# Designing a nanobody against a bacterial dioxygenase

The target is a bacterial protein of the phytanoyl-CoA dioxygenase family. The binding site is a largely hydrophobic patch of β-strands bordered by loops.

Target sequence: MSQPEWFNKPPQTEHPTPPHQDNFYFNLTPPNVASIWLALDPVDEENGCLRYSPGSHHKGIRPHNRTSVLGFSQGIADYGPQDQANEVAVHLQPGDAVVHHGEVIHRADPNRSSQRHRRAFAMVFEGVSCRVDEEGRQRYQESLQSQHQNMGLETSAT

Starting nanobody: EVQLVESGGGVVQPGGSLRLSCAASGSISSNYINAWYRQAPGKQRELVALIAPDGSTNSADSVKGRFTISRVNAKDTVYLQMNSLRPEDTALYYCYMLQIYTGGVDPYWGQGTLVTVSS

Folding the sequences together gives this model.
Amino acid sequence: MSQPEWFNKPPQTEHPTPPHQDNFYFNLTPPNVASIWLALDPVDEENGCLRYSPGSHHKGIRPHNRTSVLGFSQGIADYGPQDQANEVAVHLQPGDAVVHHGEVIHRADPNRSSQRHRRAFAMVFEGVSCRVDEEGRQRYQESLQSQHQNMGLETSAT
Amino acid sequence: EVQLVESGGGVVQPGGSLRLSCAASGSISSNYINAWYRQAPGKQRELVALIAPDGSTNSADSVKGRFTISRVNAKDTVYLQMNSLRPEDTALYYCYMLQIYTGGVDPYWGQGTLVTVSS
């Protein structure tokens, strides 16, 4: 059981959470990892519900883009209309929880509500044989450093 | 297979204190979350405080500094210490438990205990 996380998507948060697979960031092998996501508020499409691609955890990790937008680390590079057509939006009451595999594709809507927070509590559970893929973690960290250096050089050139 | 029984509700003056208790019985897992929720008439049910399996806590902003969730050694009893009570704290208070198993979770709710804060 790994460190718990507390999330708040406050009212009028215009940008969505990009589609992703958690284990892209965790770099765990084998990928026997799951998350519990507990709704602390009512959650619906107005205030930023989760959207899942059912069965997508069976297909491995899709390529993720390094983005030029600060505040978003990376999202699935080729996510398109066919993916969106197959999504399932998950509406939750307070105290409802979702358990999802670390390689299931999911995203979250923006919170376009005027006054409603979307708070959640999450925990990650790893299989006893899971270990960090150190080469994958290193490549990810080097990619982030390269992105920041390129943005700095571009700013200097203007 | 878990039963939650709240107690300690009642009528209290503004500025007063109450301690709510929640006793759990049945097949309790080694990992679980406890929380207190409340629902005032005409309002949505809202989180008051939560305690995670590692003992870390979080409280709603409206009660922060006034209410404290705690759990004793047996882990079968959860408390809510409510200080500096205000009329807007009047609500039905629900005990909540989320049991965590390999492969799943099970949520449980108590039936609620009424807290009335009035002068």

All structures and outcomes here are computational predictions, not experimental measurements. Residues are numbered sequentially along each chain, without an antibody numbering scheme. Each candidate is built from and compared with the baseline, the best design so far.

## 1. Candidate N31E, L50P

Asn31, in the nanobody's CDR1 loop, grazes target Met1, while Leu50 in CDR2 packs against target Trp6 and Phe121. The calculation favors the pair, which becomes the baseline.

Glu31 remains peripheral, and Pro50 keeps Trp6 but releases Phe121. Nanobody Tyr37 gains a hydrogen bond to the target's Leu40 backbone, Leu47 reaches target Arg119, and Ala52 meets Trp6. The compact proline may let its neighbors settle closer, though neither replacement is tested alone.

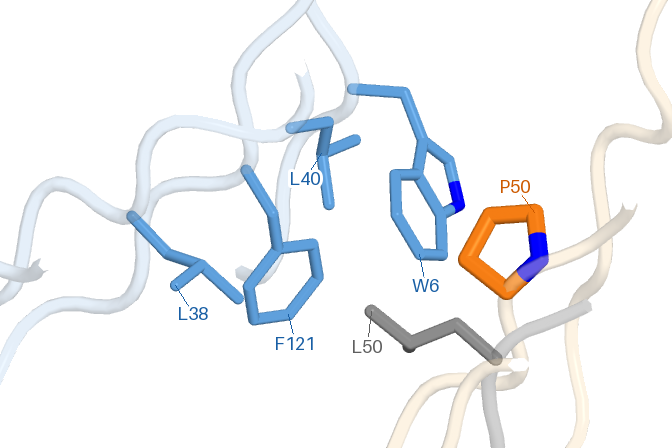
L50P near target Trp6, Leu38, Leu40 and Phe121, with the old side chain gray, the new one orange and target residues blue. Each close-up shows one of several predicted models, with close polar atoms joined by dashes; the discussion ignores those that don't recur across predictions.

## 2. Candidate A52D, Y96L

Ala52 in CDR2 rests on target Trp6 and Phe121. Tyr96 in CDR3 packs on target Leu38 and Gly95 and hydrogen-bonds to the Gly95 backbone. This candidate is strongly disfavored.

Asp52 keeps both aromatic partners, but Leu96 makes no lasting contact, and nanobody Ile33 and Ile100 lose some packing. Placing a charge against rings and removing a hydrogen bond could both contribute.

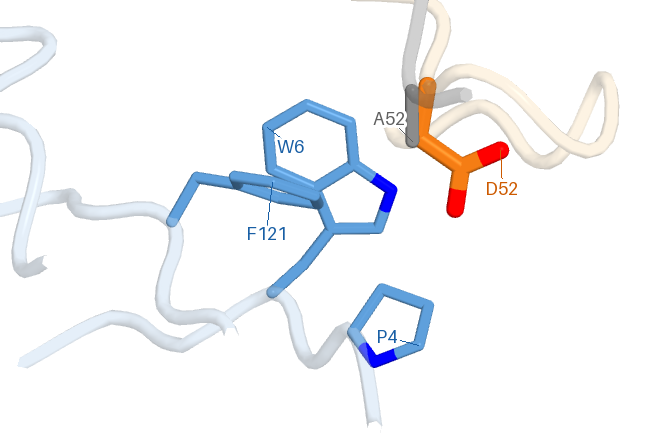
A52D beside target Pro4, Trp6 and Phe121.

## 3. Candidate L98D, P107Y

In CDR3, Leu98 lies against target Leu38 and Ala97, and Pro107 brushes target Gly95. The calculation strongly disfavors replacing them, and yields no reliable pose. Aspartate would be costly to bury on this nonpolar surface, although the bulky Tyr107 may share responsibility.

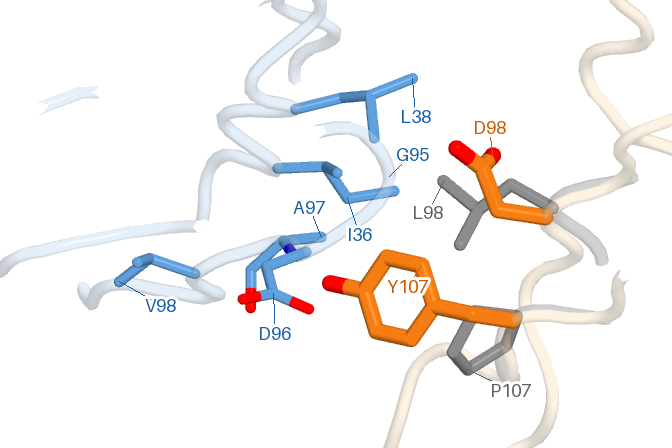
L98D and P107Y superposed on the baseline pose, near target Leu38, Gly95 and Ala97.

## 4. Candidate A52Q

Glutamine replaces the nanobody alanine that sits against target Trp6 and Phe121. This single replacement is heavily disfavored, leaving the binding pose uncertain. The space beside the two rings probably suits a small nonpolar side chain, an inference consistent with the earlier Asp52 candidate.

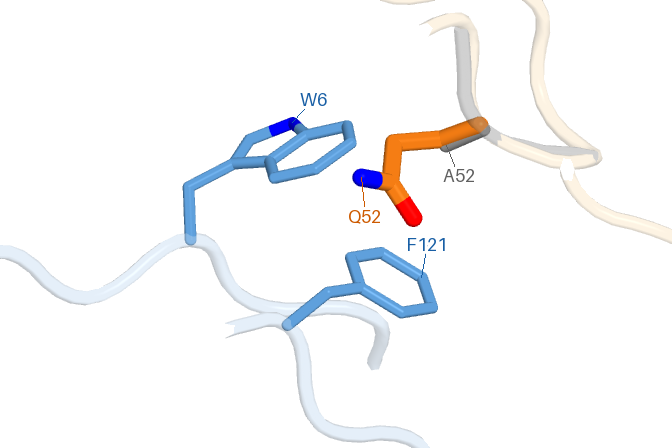
A52Q superposed on the baseline pose, beside target Trp6 and Phe121.

## 5. Candidate I33Y, S56G

Ile33 in CDR1 packs on target Leu38 and Phe121, and Ser56 in CDR2 hydrogen-bonds to target Trp6. Together, the replacements are strongly disfavored, and no dependable complex emerges. Tyrosine may crowd the isoleucine's niche, while glycine removes a hydroxyl and can loosen the loop.

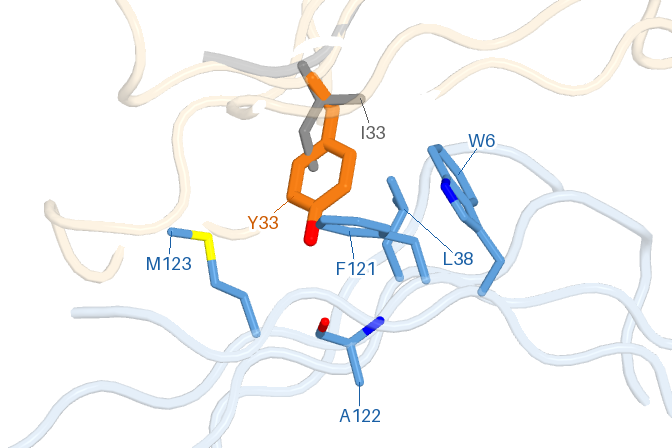
I33Y superposed on the baseline pose, near target Trp6, Leu38, Phe121 and Met123.

## 6. Candidate I33P, Y96S

Nanobody Ile33 and Tyr96 both lean on target Leu38, with Ile33 also touching Phe121 and Tyr96 bonding to Gly95. The calculation weighs heavily against this candidate and cannot place it with confidence. Both new side chains are smaller, so they plausibly leave Leu38 poorly covered, and proline may also distort the backbone.

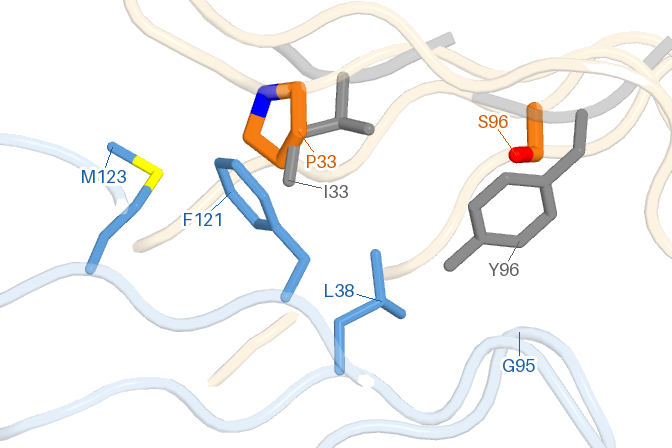
I33P and Y96S near target Leu38, Gly95, Phe121 and Met123.

## 7. Candidate D54K, L98D

Asp54 in CDR2 contacts target Pro4, while Leu98 covers target Leu38 and Ala97. The combination is strongly disfavored.

The nanobody adopts a different pose, with Lys54 on target Ser156 and Asp98 skimming target Phe72 and Ser73. Both candidates containing Asp98 have lost the original pose, which suggests that charge is unwelcome there, without isolating the cause.

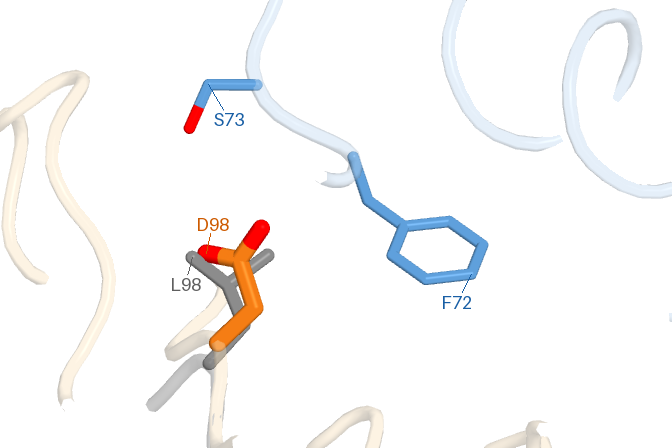
L98D near target Phe72 and Ser73, with the two nanobodies superposed.

## 8. Candidate Y96L, Y101D

Tyr96 joins the nanobody to target Leu38 and Gly95, whereas its CDR3 neighbor Tyr101 only grazes target Phe125. Again the calculation strongly disfavors the candidate, and the pose is unresolved. Leucine cannot supply tyrosine's hydrogen bond, a likely weakness shared with candidate 2, though Asp101 may add a penalty.

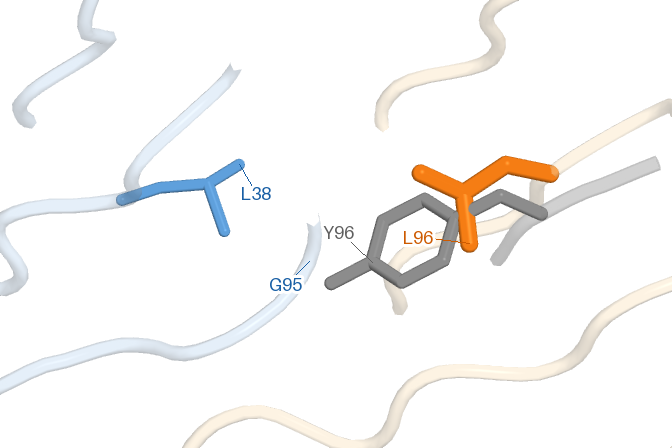
Y96L beside target Leu38 and Gly95.

## 9. Candidate E31F

Nanobody Glu31 makes only glancing contact with target Met1 and Met123. With phenylalanine here, the calculation is essentially indifferent, so the baseline stays. Phe31 merely brushes target Phe125, probably burying too little surface to matter.

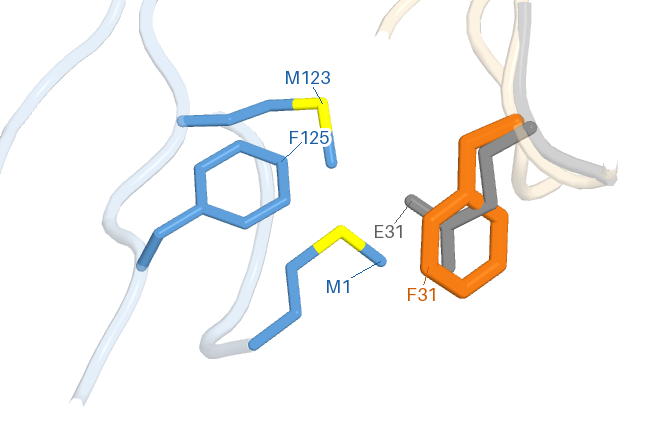
E31F near target Met1, Met123 and Phe125.

## 10. Candidate Y96H, L98W

The nanobody's Tyr96 and Leu98 share target Leu38 and also contact Gly95 and Ala97, respectively. Their joint replacement is sharply disfavored and gives no trustworthy pose. Histidine has less reach than tyrosine and tryptophan needs more room than leucine, so the pair may fit this strand surface badly.

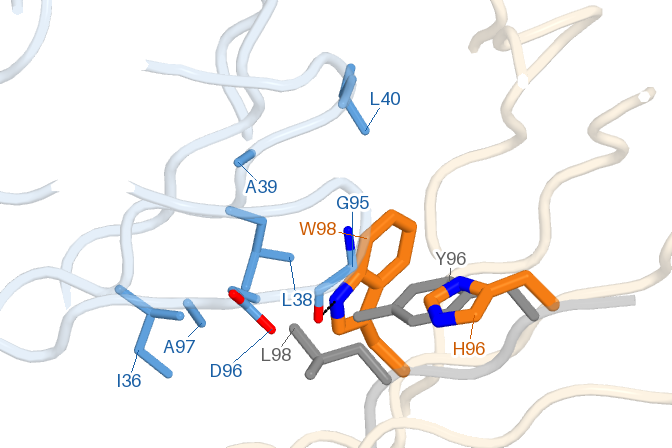
Y96H and L98W near target Leu38, Leu40, Gly95 and Ala97.

## 11. Candidate E31Y

Tyrosine replaces nanobody Glu31, at the fringe near target Met1 and Met123. The candidate is neither favored nor disfavored, and Glu31 is retained. Tyr31 does pack on Met1, but a contact with a presumably mobile chain end may be worth little.

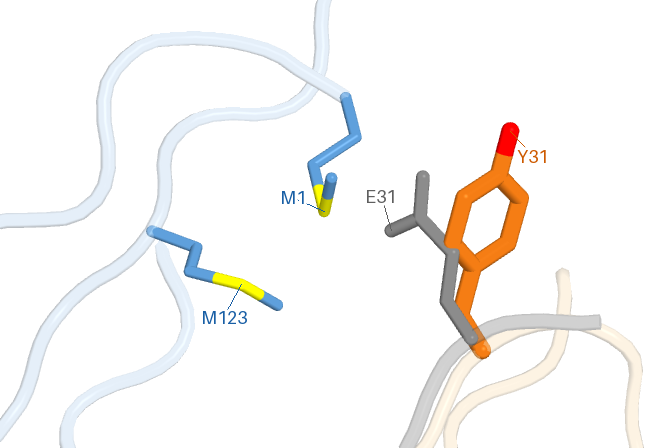
E31Y beside target Met1 and Met123.

## 12. Candidate D54K

Nanobody Asp54, which touches target Pro4, now becomes lysine on its own. The calculation favors this replacement, and it enters the baseline.

Lys54 has no persistent target contact, but nanobody Ser56 gains a hydrogen bond to target Glu5. Reversing the charge may relieve repulsion from that glutamate. The result also points to Asp98 as the main liability in candidate 7.

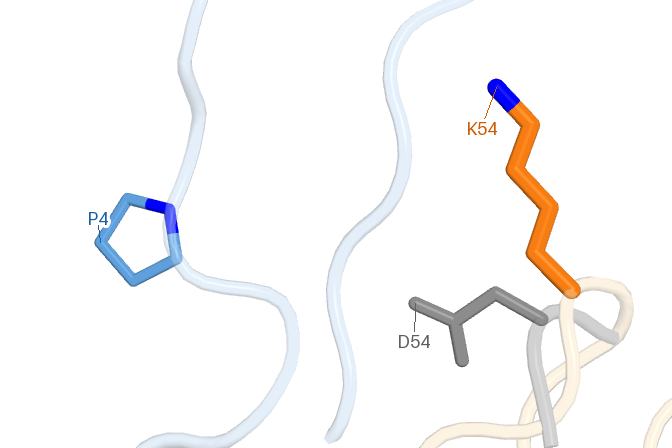
D54K beside target Pro4.

## 13. Candidate P50A, L98K

Nanobody Pro50 packs on target Trp6, and Leu98 on target Leu38 and Ala97. This pair is strongly disfavored, with no credible pose. A positive charge at position 98 seems no more suitable than a negative one, although the loss of the proline ring may also count.

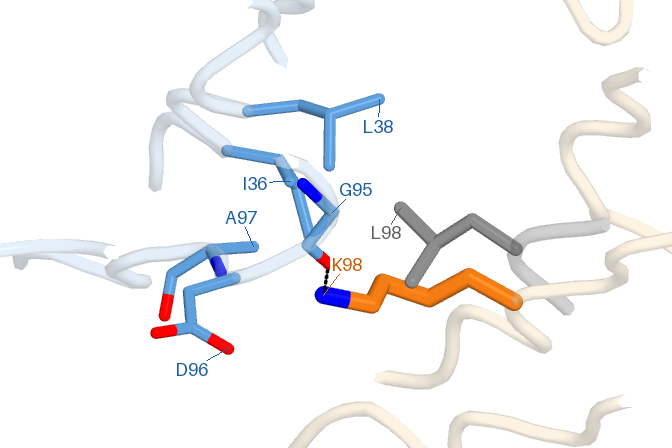
L98K near target Ile36, Leu38, Gly95 and Ala97.

## 14. Candidate Y96H, I100F

Nanobody Tyr96 contacts target Leu38 and Gly95, while Ile100 in CDR3 packs on target Ile36 and Phe125. The calculation disfavors the candidate by a wide margin.

His96 preserves the Gly95 hydrogen bond but loses Leu38, and Phe100 adds target Met123. Nanobody Tyr37 and Ser56 lose their bonds to target Leu40 and Glu5. Keeping the Gly95 bond is apparently not enough if the surrounding fit deteriorates.

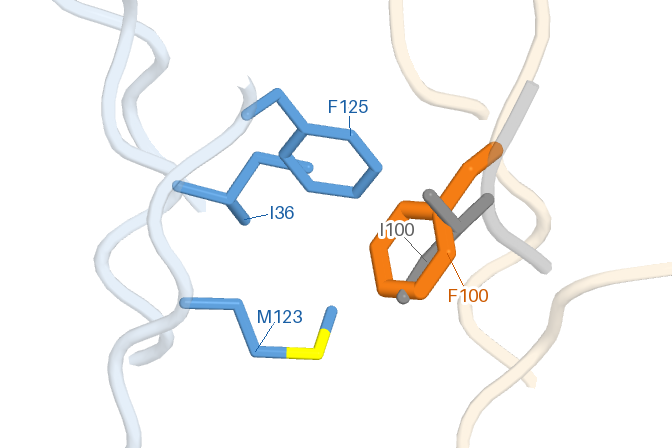
I100F among target Ile36, Met123 and Phe125.

## 15. Candidate P50L, G104S

Nanobody Pro50 rests on target Trp6, and Gly104 in CDR3 has no stable contact. Restoring leucine while adding serine is disfavored.

Leu50 regains target Phe121, and Ser104 grazes target Val99. However, the contacts that nanobody Tyr37, Leu47 and Ala52 gained in candidate 1 disappear. This reversal supports the idea that proline helps by letting its neighbors approach.

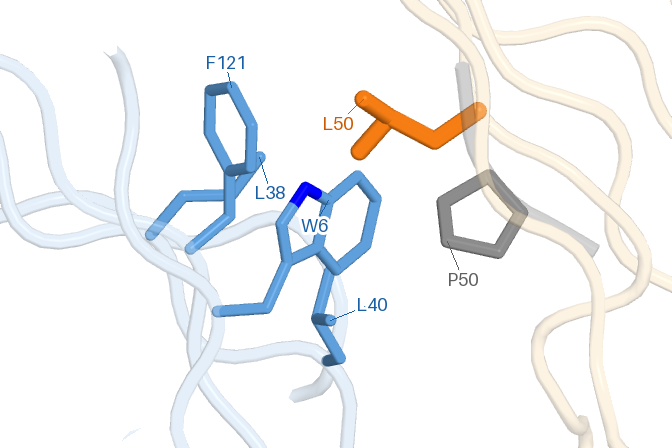
P50L near target Trp6, Leu38, Leu40 and Phe121.

## 16. Candidate P53N, L98W

Pro53 in CDR2 packs on target Phe121 and Met123, and Leu98 on target Leu38 and Ala97. These replacements are disfavored by the calculation.

The pose shifts, with Asn53 making only light contacts and Trp98 spreading over target Leu38, Leu40 and Gly95. Nanobody Ile33 and Tyr96 both lose Leu38, and Ser56 loses its bond to target Glu5. The large indole probably gains its contacts at its neighbors' expense.

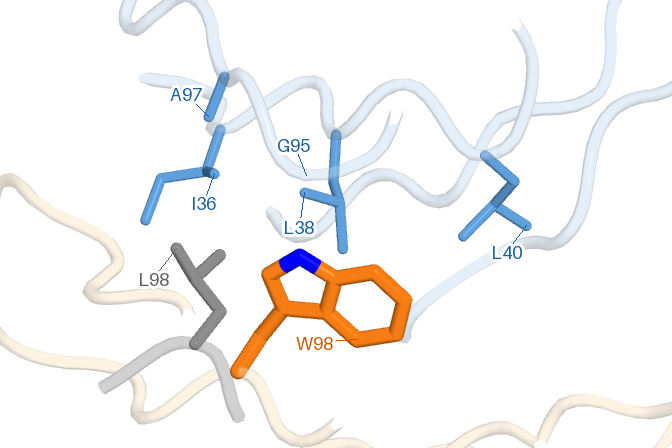
L98W near target Leu38, Leu40, Gly95 and Ala97.

## 17. Candidate N58F, G104S

Asn58 in CDR2 lies against target Trp6, while nanobody Gly104 makes no steady contact. The pair is favored and becomes the baseline.

Phe58 packs on target Trp6, Leu40 and Arg119, and Ser104 lightly touches target Ile36 and Val99, although nanobody Ala52 loses Phe121. An aromatic ring suits a recess lined by indole, leucine and an arginine side chain. Phe58 is thus the likelier contributor, but it is not tested alone.

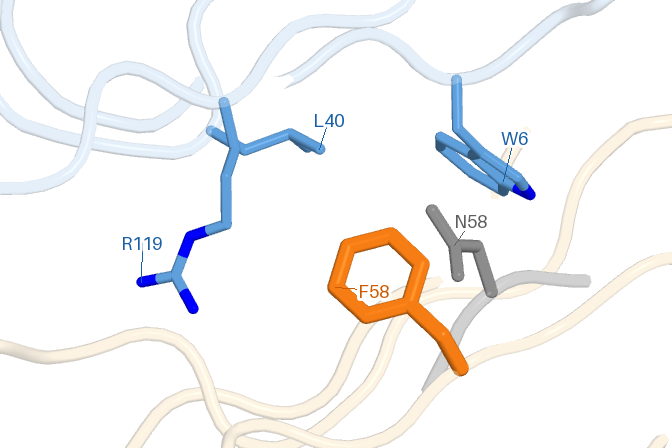
N58F among target Trp6, Leu40 and Arg119.

## 18. Candidate Y101R, T102D

In CDR3, Tyr101 skims target Ile36 and Phe125, and Thr102 also skims Phe125. The calculation shows no real preference, and the baseline is kept. Arg101 makes no lasting contact and Asp102 stays marginal, so both charges can probably remain in solvent.

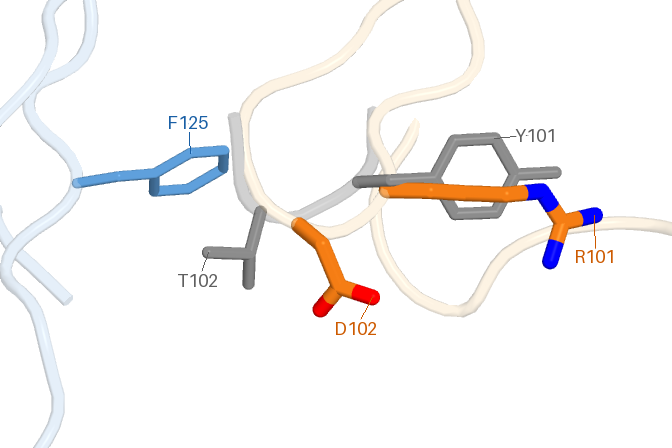
Y101R and T102D near target Phe125.

## The resulting design

The best design is candidate 17, which carries N31E, L50P, D54K, N58F and G104S. The calculation strongly favors it over the starting nanobody and models its interface with confidence.

Final sequence: EVQLVESGGGVVQPGGSLRLSCAASGSISSEYINAWYRQAPGKQRELVAPIAPKGSTFSADSVKGRFTISRVNAKDTVYLQMNSLRPEDTALYYCYMLQIYTGSVDPYWGQGTLVTVSS

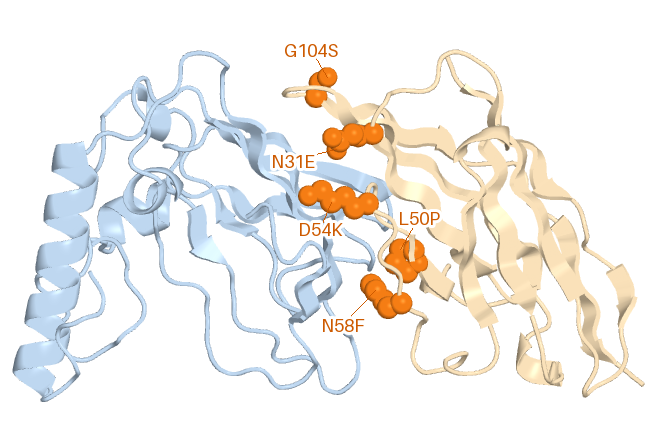
The whole final complex, with the target pale blue, the nanobody pale orange and side chains that differ from the start as orange spheres.

## What this target wants from a binder

The predictions favor a closely fitted hydrophobic center. Nanobody Ile33 and Leu98 cover target Leu38 with medium-sized aliphatic side chains, and Tyr96 combines packing there with a hydrogen bond to the target's Gly95 backbone. Nanobody Ile100 and Val105 extend this nonpolar surface over target Met123, Phe125, Ile36 and Val99.

Around target Trp6, the calculations prefer compact residues at nanobody positions 50 and 52, an aromatic ring at 58, and lysine over aspartate at 54. Nanobody Ser56 hydrogen-bonds to target Glu5 and Trp6, and Pro53 packs on target Phe121. The framework contributes through Tyr37, bonded to the target's Leu40 backbone, and Leu47, packed on Leu40 and Arg119.

The predictions argue against a larger polar residue at nanobody position 52, charge or extra bulk at 98, and replacing Tyr96 or Ile33, although only the first is shown by a single replacement. Peripheral positions 31, 101 and 102 tolerate very different side chains, but those tried bring no computed gain.